# Tuning a minibinder against a GreA/GreB family elongation factor

The surface this binder covers, on a GreA/GreB family elongation factor from a Verrucomicrobiaceae bacterium, spans a short helical stretch, neighbouring strands and several loops. It mixes basic side chains with hydrophobic and small polar ones. The binder is a helical miniprotein of 72 residues.

Target sequence: MKSQIVINRADRAHLESLLSGQIPPPLPDPDQQQLLGTLLAAATVVREGHTRELRHVGLHDRVTLVSPKDSRDFYKFSIVLPREADIDAEHISILTPLCLAVLGRACGQVVTWNIPSGVREMRIISIEKAGTLAAA

Starting binder: MSEELKRLLKELVEEVKKVPPIRSEKEYRRVRARFMKKLTPERLALLSEEDWEIFDWMEEELEKKAIEEARQ

The predicted pose of the binder on its target:
Amino acid sequence: MKSQIVINRADRAHLESLLSGQIPPPLPDPDQQQLLGTLLAAATVVREGHTRELRHVGLHDRVTLVSPKDSRDFYKFSIVLPREADIDAEHISILTPLCLAVLGRACGQVVTWNIPSGVREMRIISIEKAGTLAAA
Amino acid sequence: MSEELKRLLKELVEEVKKVPPIRSEKEYRRVRARFMKKLTPERLALLSEEDWEIFDWMEEELEKKAIEEARQ
């Protein structure tokens, strides 16, 4: 199950709404639509509160990535809906290549995504689940 | 990677093996949190590829203990 994409029912509904175009902009472009469709087709959907939910990146989770080659090369961000994006607060839209690469993936997984200079590679080392207390 | 971190991983593996069947999702969360508290982000950032395989094994083993109990 380590390599599986796992999302809960609420997150699946959000992704389907994005594909439907029945929500306010920003809406996915054709490439983002294809990535969302691939993700939805591959995902295992679990109920809220399922044990697997804890291990997998979900919407509104706070995620820490670290380069497998350099532990000082890290990035911490929250994955959010497009309309909630705020780069200054490290709230990154679910439609970005970064978020599409991590959504539904587990701690320990190495993910890759395209950037203008090539392919970025990072490992998911920490997931702070939305609605649970990171401090407690 | 430090000898202290390697020793910690070995200790955690033995502790995971000793975890009794987990009977609820709430209990699973508490047990898992106990192990994850010792594996701080700073420590996780330092794990080698081999160590991440050990981490994966521990996560899978804890889930198995919960899944096995749920079938009873």
């Amino acid at each position: 199950m380590k390599s599986q994409i796992v999302i809960n029912r609420a997150d699946r509904a959000h992704l389907e709404s994005l594909l439907s175009g029945q929500i306010p902009p920003p809406l996915p472009d054709p490439d983002q639509q294809q990535l969302l469709g691939t993700l939805l087709a591959a995902a295992t959907v679990v109920r809220e509160g399922h044990t697997r939910e804890l291990r997998h990146v979900g919407l509104h989770d706070r995620v820490t990535l670290v380069s497998p080659k350099d532990s000082r090369d890290f990035y911490k961000f929250s994955i959010v809906l497009p309309r909630e994006a705020d780069i200054d607060a490290e709230h990154i839209s679910i439609l970005t290549p970064l978020c599409l690469a991590v959504l539904g993936r587990a701690c320990g997984q190495v993910v890759t995504w395209n950037i203008p200079s090539g392919v970025r590679e990072m490992r998911i080392i920490s997931i702070e689940k939305a609605g649970t207390l990171a401090a407690a | 990677m430090s000898e202290e971190l390697k020793r910690l991983l070995k200790e955690l593996v033995e502790e995971v093996k000793k975890v009794p069947p987990i009977r609820s999702e709430k209990e699973y969360r508490r047990v898992r949190a106990r192990f994850m508290k010792k594996l701080t982000p700073e420590r996780l950032a330092l794990l080698s590829e081999e160590d991440w395989e050990i981490f994966d094994w521990m996560e899978e083993e804890l889930e198995k203990k919960a899944i096995e109990e749920a079938r009873q």

Each variant adds mutations to the incumbent, the best binder so far, and is judged against it. All structures and changes in binding described here are computed, and none is measured.

1. What does Glu59Asp do in the binder's fourth helix? Prediction: it ranks far lower, and the starting design stays. Glu59 lies against target Arg55 and forms a salt bridge with it. Aspartate keeps the charge with less reach, but the variant has no reliable bound model, so the cause is uncertain.

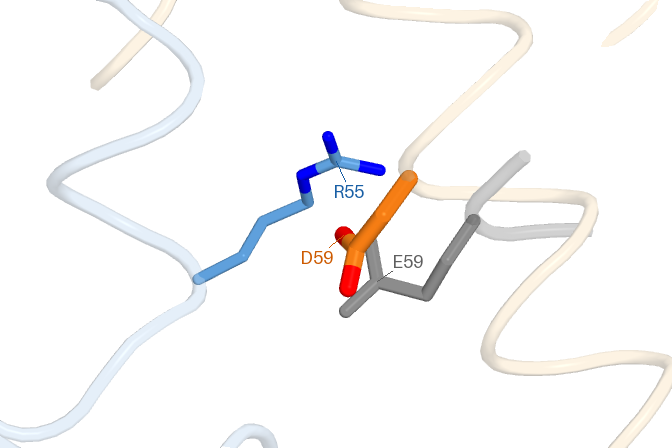
Glu59Asp beside target Arg55, with the old side chain in gray, the new one in orange and target residues in blue. Each close-up shows one of several predicted models, with close polar atoms joined by dashes; only those that persist from model to model count as bonds in the text.

2. How does Glu49Asp/Phe55Tyr fare in the same helix? Prediction: the pair ranks higher and becomes the incumbent. The shorter acid at position 49 keeps the salt bridge to target Arg123, and the ring at 55, now carrying a hydroxyl, still rests on target Cys107. These unchanged contacts do not explain the gain or show which mutation supplies it.

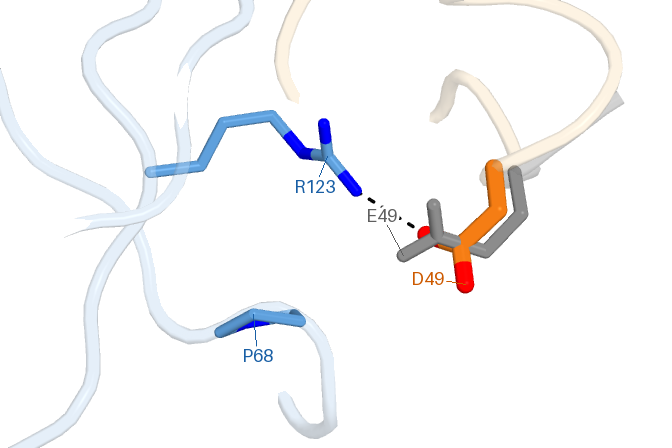
Glu49Asp with target Pro68 and Arg123.

3. What about Glu25Thr, in the second helix? Prediction: it is expected to improve binding and is carried forward. Glu25 pairs with target Arg47 and leans on His50, whereas threonine only grazes target Arg47 and Gly49. Elsewhere, binder Glu60 gains salt bridges to target Arg52 and Arg55. Giving up a local interaction may let the fourth helix settle more favorably.

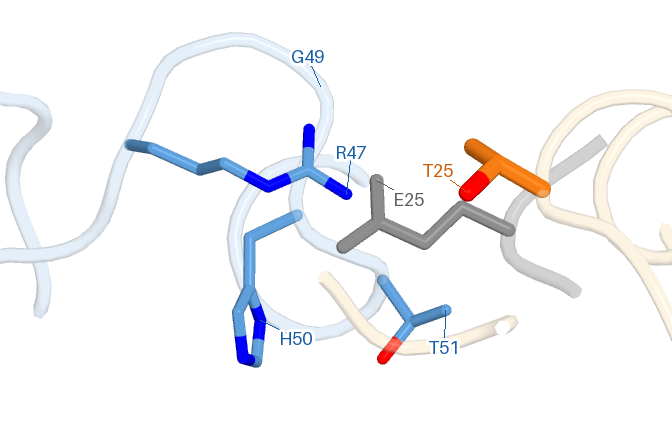
Glu25Thr with target Arg47, Gly49, His50 and Thr51.

4. What happens with Arg32Gln, further along the second helix? Prediction: binding is predicted to weaken sharply. Arg32 lies against target Leu54, while the shorter, neutral glutamine finds no lasting partner. Binder Glu60 also loses its bridge to target Arg52, although binder Asp56 picks up contact with target Lys2. Arginine's length or charge may help seat this helix.

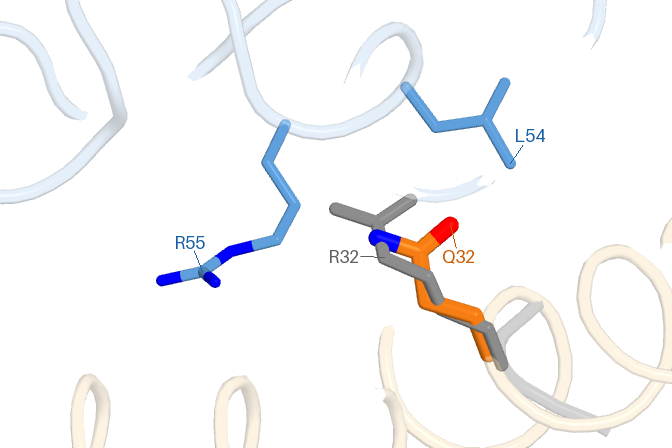
Arg32Gln with target Leu54 and Arg55.

5. Where does Glu59Ser/Glu60Gln land? Prediction: it ranks far below the incumbent. Before the change, Glu59 touches target Arg55, and Glu60 bridges to target Arg52 and Arg55. Afterwards, the binder cannot be placed with confidence. Removing negative charge opposite these arginines is a plausible cause, though the two mutations cannot be separated here.

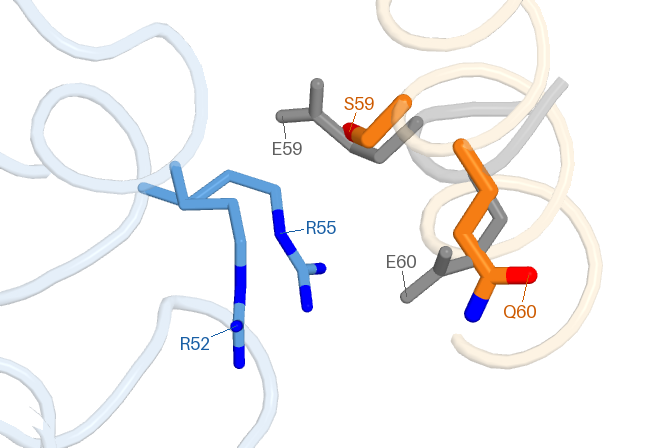
Glu59Ser/Glu60Gln with target Arg52 and Arg55.

6. What does Pro41Glu do in the third helix? Prediction: it is modelled to strengthen binding, giving a new incumbent. Proline merely brushes target Ile125. Glutamate lies against target Thr64 and Ser126, hydrogen-bonds to them and forms a salt bridge with target Lys76. A carboxylate seems well matched to this patch of strand, where hydroxyl groups sit near a positive charge.

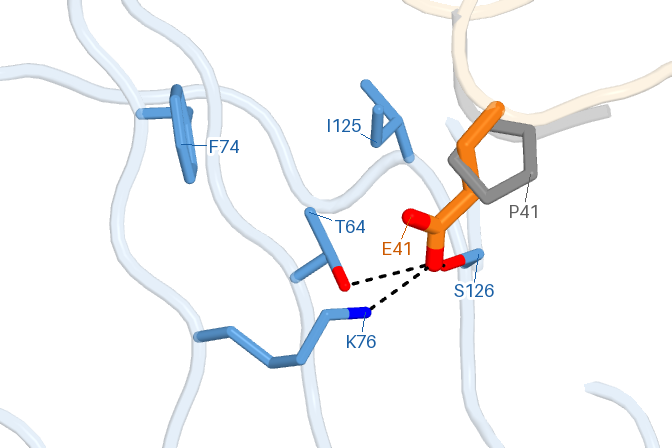
Pro41Glu with target Thr64, Phe74, Lys76, Ile125 and Ser126.

7. How does the fourth helix respond to Asp56Glu/Glu60Arg? Prediction: the pair is predicted to impair binding severely. Asp56 has a salt bridge to target Arg55, but Glu56 holds no steady contact. Arg60 replaces the bridges to target Arg52 and Arg55 with a glancing touch on Arg55. The binder shifts, parting its Arg32 from target Leu54 and its Arg71 from target Thr51. Repulsion between arginines probably contributes.

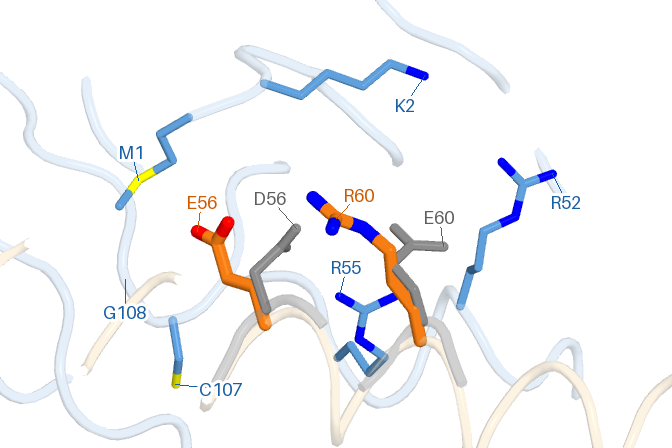
Asp56Glu/Glu60Arg with target residues including Arg52, Arg55 and Cys107.

8. What is the effect of Glu60Asp? Prediction: the ranking is essentially unchanged, and Glu60 stays. Aspartate retains the salt bridge to target Arg55 and lets go of Arg52. This suggests that reaching Arg52 is dispensable while an acid here still pairs with Arg55.

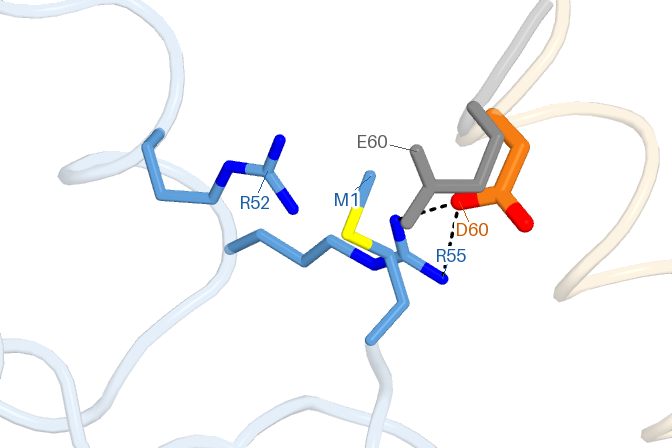
Glu60Asp with target Met1, Arg52 and Arg55.

9. What does Glu59Asp do on the present incumbent? Prediction: it ranks about level and is not adopted. Asp59 stays against target Arg55 and adds a salt bridge. Binder Glu60 gains close contact with that arginine, and binder Glu63 gains hydrogen bonds to target Thr51 and the Arg52 backbone, but binder Arg32 leaves target Leu54. Gains and losses may cancel. The contrast with variant 1 shows how much a mutation's predicted effect can depend on the surrounding sequence.

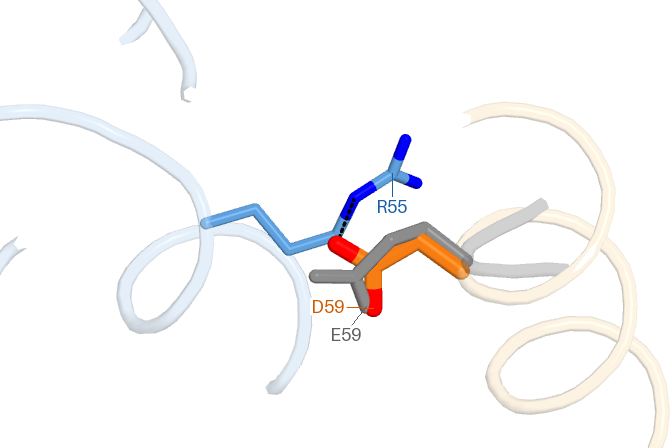
Glu59Asp with target Arg55.

10. What if Asp49Glu restores the original residue? Prediction: computed binding holds steady, and Asp49 remains. Either acid pairs with target Arg123, and a new hydrogen bond from binder Glu63 to the backbone of target Arg52 brings no evident benefit. This hints that Phe55Tyr supplies the gain in variant 2, although the background now differs.

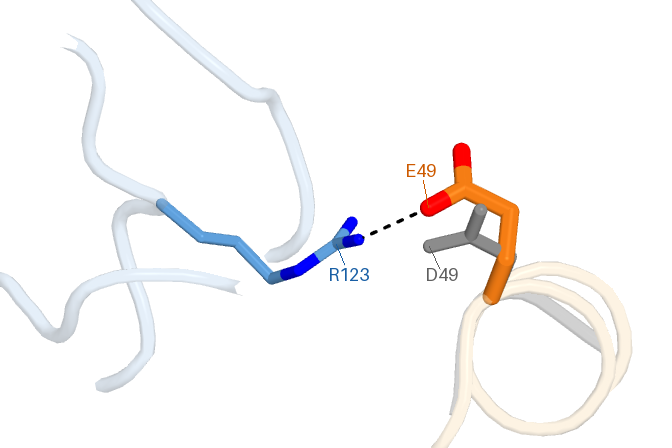
Asp49Glu with target Arg123.

11. And Asp49Tyr at the same position? Prediction: this variant ranks much lower. Tyrosine rests against target Arg123 but cannot form the salt bridge, and binder Glu60 loses its bridge to target Arg52. Since both acids serve equally well at position 49, charge appears to matter more there than simple contact.

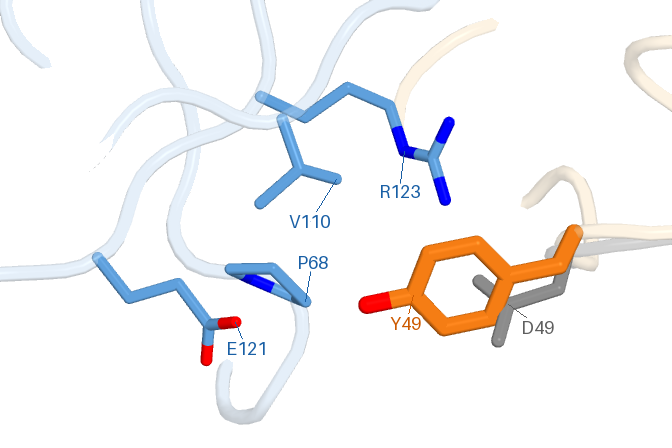
Asp49Tyr with target Pro68, Val110, Glu121 and Arg123.

12. What does Glu60Arg do by itself? Prediction: it is expected to weaken binding. The bridges to target Arg52 and Arg55 give way to faint contact with Arg55. Binder Arg32 and Glu63 lose their packing against target Leu54 and Arg52, respectively, and binder Arg71 loses its backbone hydrogen bond to target Thr51. Like charges facing each other are the likely problem. The larger drop in variant 7 suggests that Asp56Glu adds a cost there.

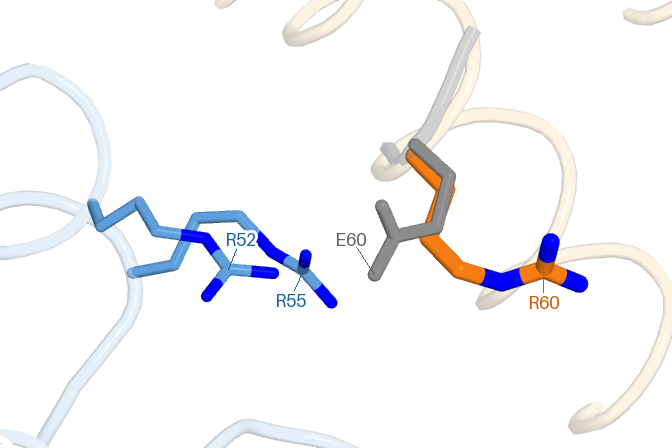
Glu60Arg with target Arg52 and Arg55.

13. How does Trp52Gln/Glu60His compare? Prediction: it ranks far lower. In the incumbent, Trp52 spreads across target Cys107, Gly108, Arg123 and Ile125, while Glu60 pairs with target Arg52 and Arg55. The variant yields no trustworthy arrangement on the target. Losing the broad aromatic surface, the negative charge or both could be responsible.

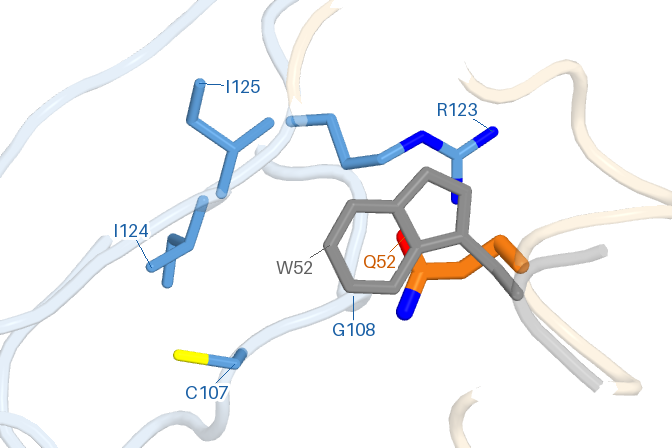
Trp52Gln with target Cys107, Gly108, Arg123, Ile124 and Ile125, the variant overlaid on the incumbent's pose.

14. What comes of Arg29Leu/Glu60Asp? Prediction: there is no appreciable change in rank, so the incumbent stands. Leucine contacts target Leu54 just as Arg29 does, suggesting that this contact needs hydrocarbon more than charge. Asp60 again bridges only to target Arg55, and binder Arg71 no longer nestles against target Thr51.

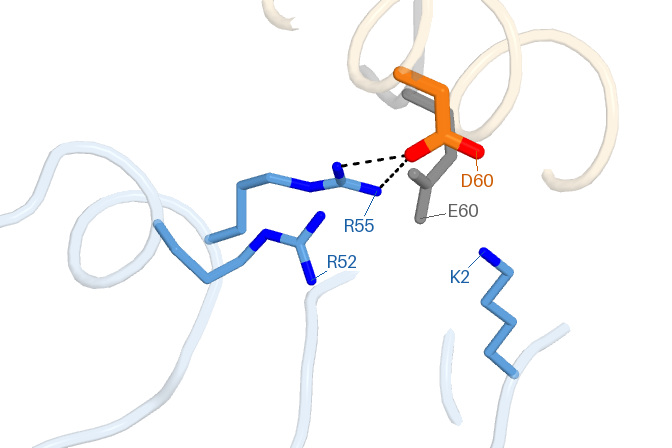
Glu60Asp with target Lys2, Arg52 and Arg55.

15. How does Arg32Tyr fare? Prediction: it is predicted to impair binding. The ring preserves contact with target Leu54, so that contact alone is apparently not enough. Binder Glu59 gains a bridge to target Arg55, but binder Glu60 loses its bridges to target Arg52 and Arg55, and binder Arg71 loses packing against target Thr51. The rigid ring may disturb how the neighbouring helix meets the target.

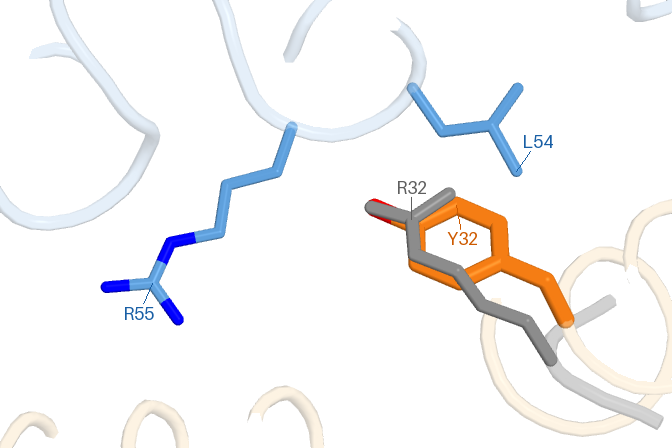
Arg32Tyr with target Leu54 and Arg55.

16. What does Tyr28Arg do in the second helix? Prediction: modelled binding weakens greatly. Tyr28 sits against target Thr51 and Leu54, whereas arginine makes no persistent contact. The binder moves, and its Ala45, Trp52 and Glu63 lose interactions with target Val66, Cys107 and Arg52, respectively. The ring probably helps fix the binder's orientation, a job poorly suited to a flexible cation near a basic surface.

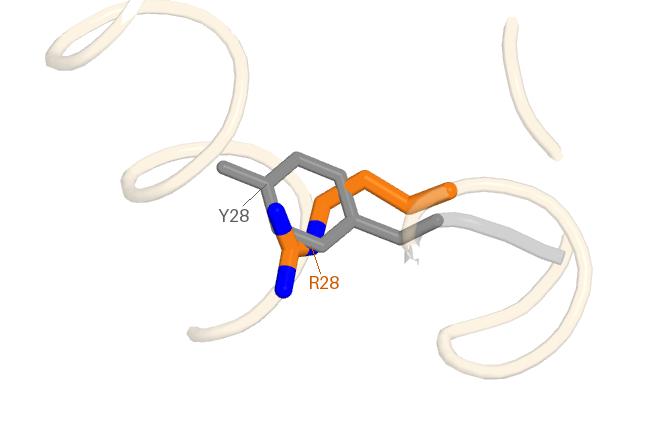
Tyr28Arg, with the incumbent overlaid on the variant's pose and no target residue close enough to draw.

The best design overall is variant 6, which carries Glu25Thr/Pro41Glu/Glu49Asp/Phe55Tyr. It ranks far higher than the starting binder, and its interface is predicted with confidence.

Final binder: MSEELKRLLKELVEEVKKVPPIRSTKEYRRVRARFMKKLTEERLALLSDEDWEIYDWMEEELEKKAIEEARQ

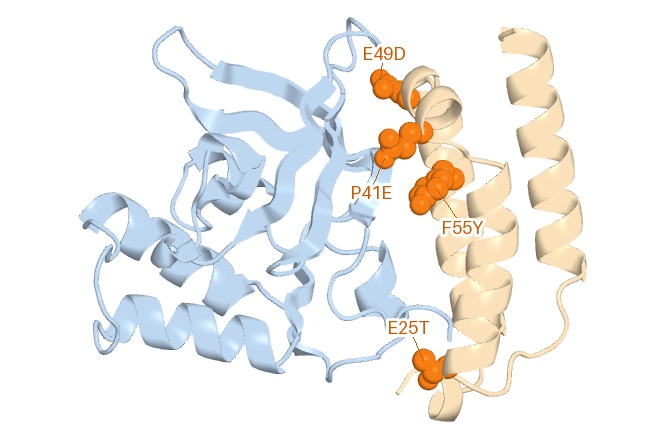
The final complex, with the target in pale blue, the binder in pale orange and side chains that differ from the start as orange spheres.

So what does this target want? The predictions favor acids facing its basic residues. Binder Glu41 reaches target Lys76 and the hydroxyls of Thr64 and Ser126. Either acid at binder position 49 suits target Arg123. Binder Asp56, Glu59, Glu60 and Glu63 line up opposite target Arg52 and Arg55, with aspartate tolerated at 60 and, in the final background only, at 59.

Alongside those charges, the favored design places aromatic rings on the target: Tyr28 on Thr51 and Leu54, Trp52 across the patch from Cys107 to Ile125, and Tyr55 on Cys107. Binder Leu44 and Ala45 cover target Ile125 and Val66, though neither is varied. On the binder's second helix, arginine is the best residue tried at 32, threonine outranks glutamate at 25, and leucine appears acceptable at 29.

The predictions argue against arginine at binder positions 28 or 60, glutamine or tyrosine at 32, and tyrosine at 49. They also disfavor neutralizing 59 and 60 together, or giving up Trp52 along with the acid at 60.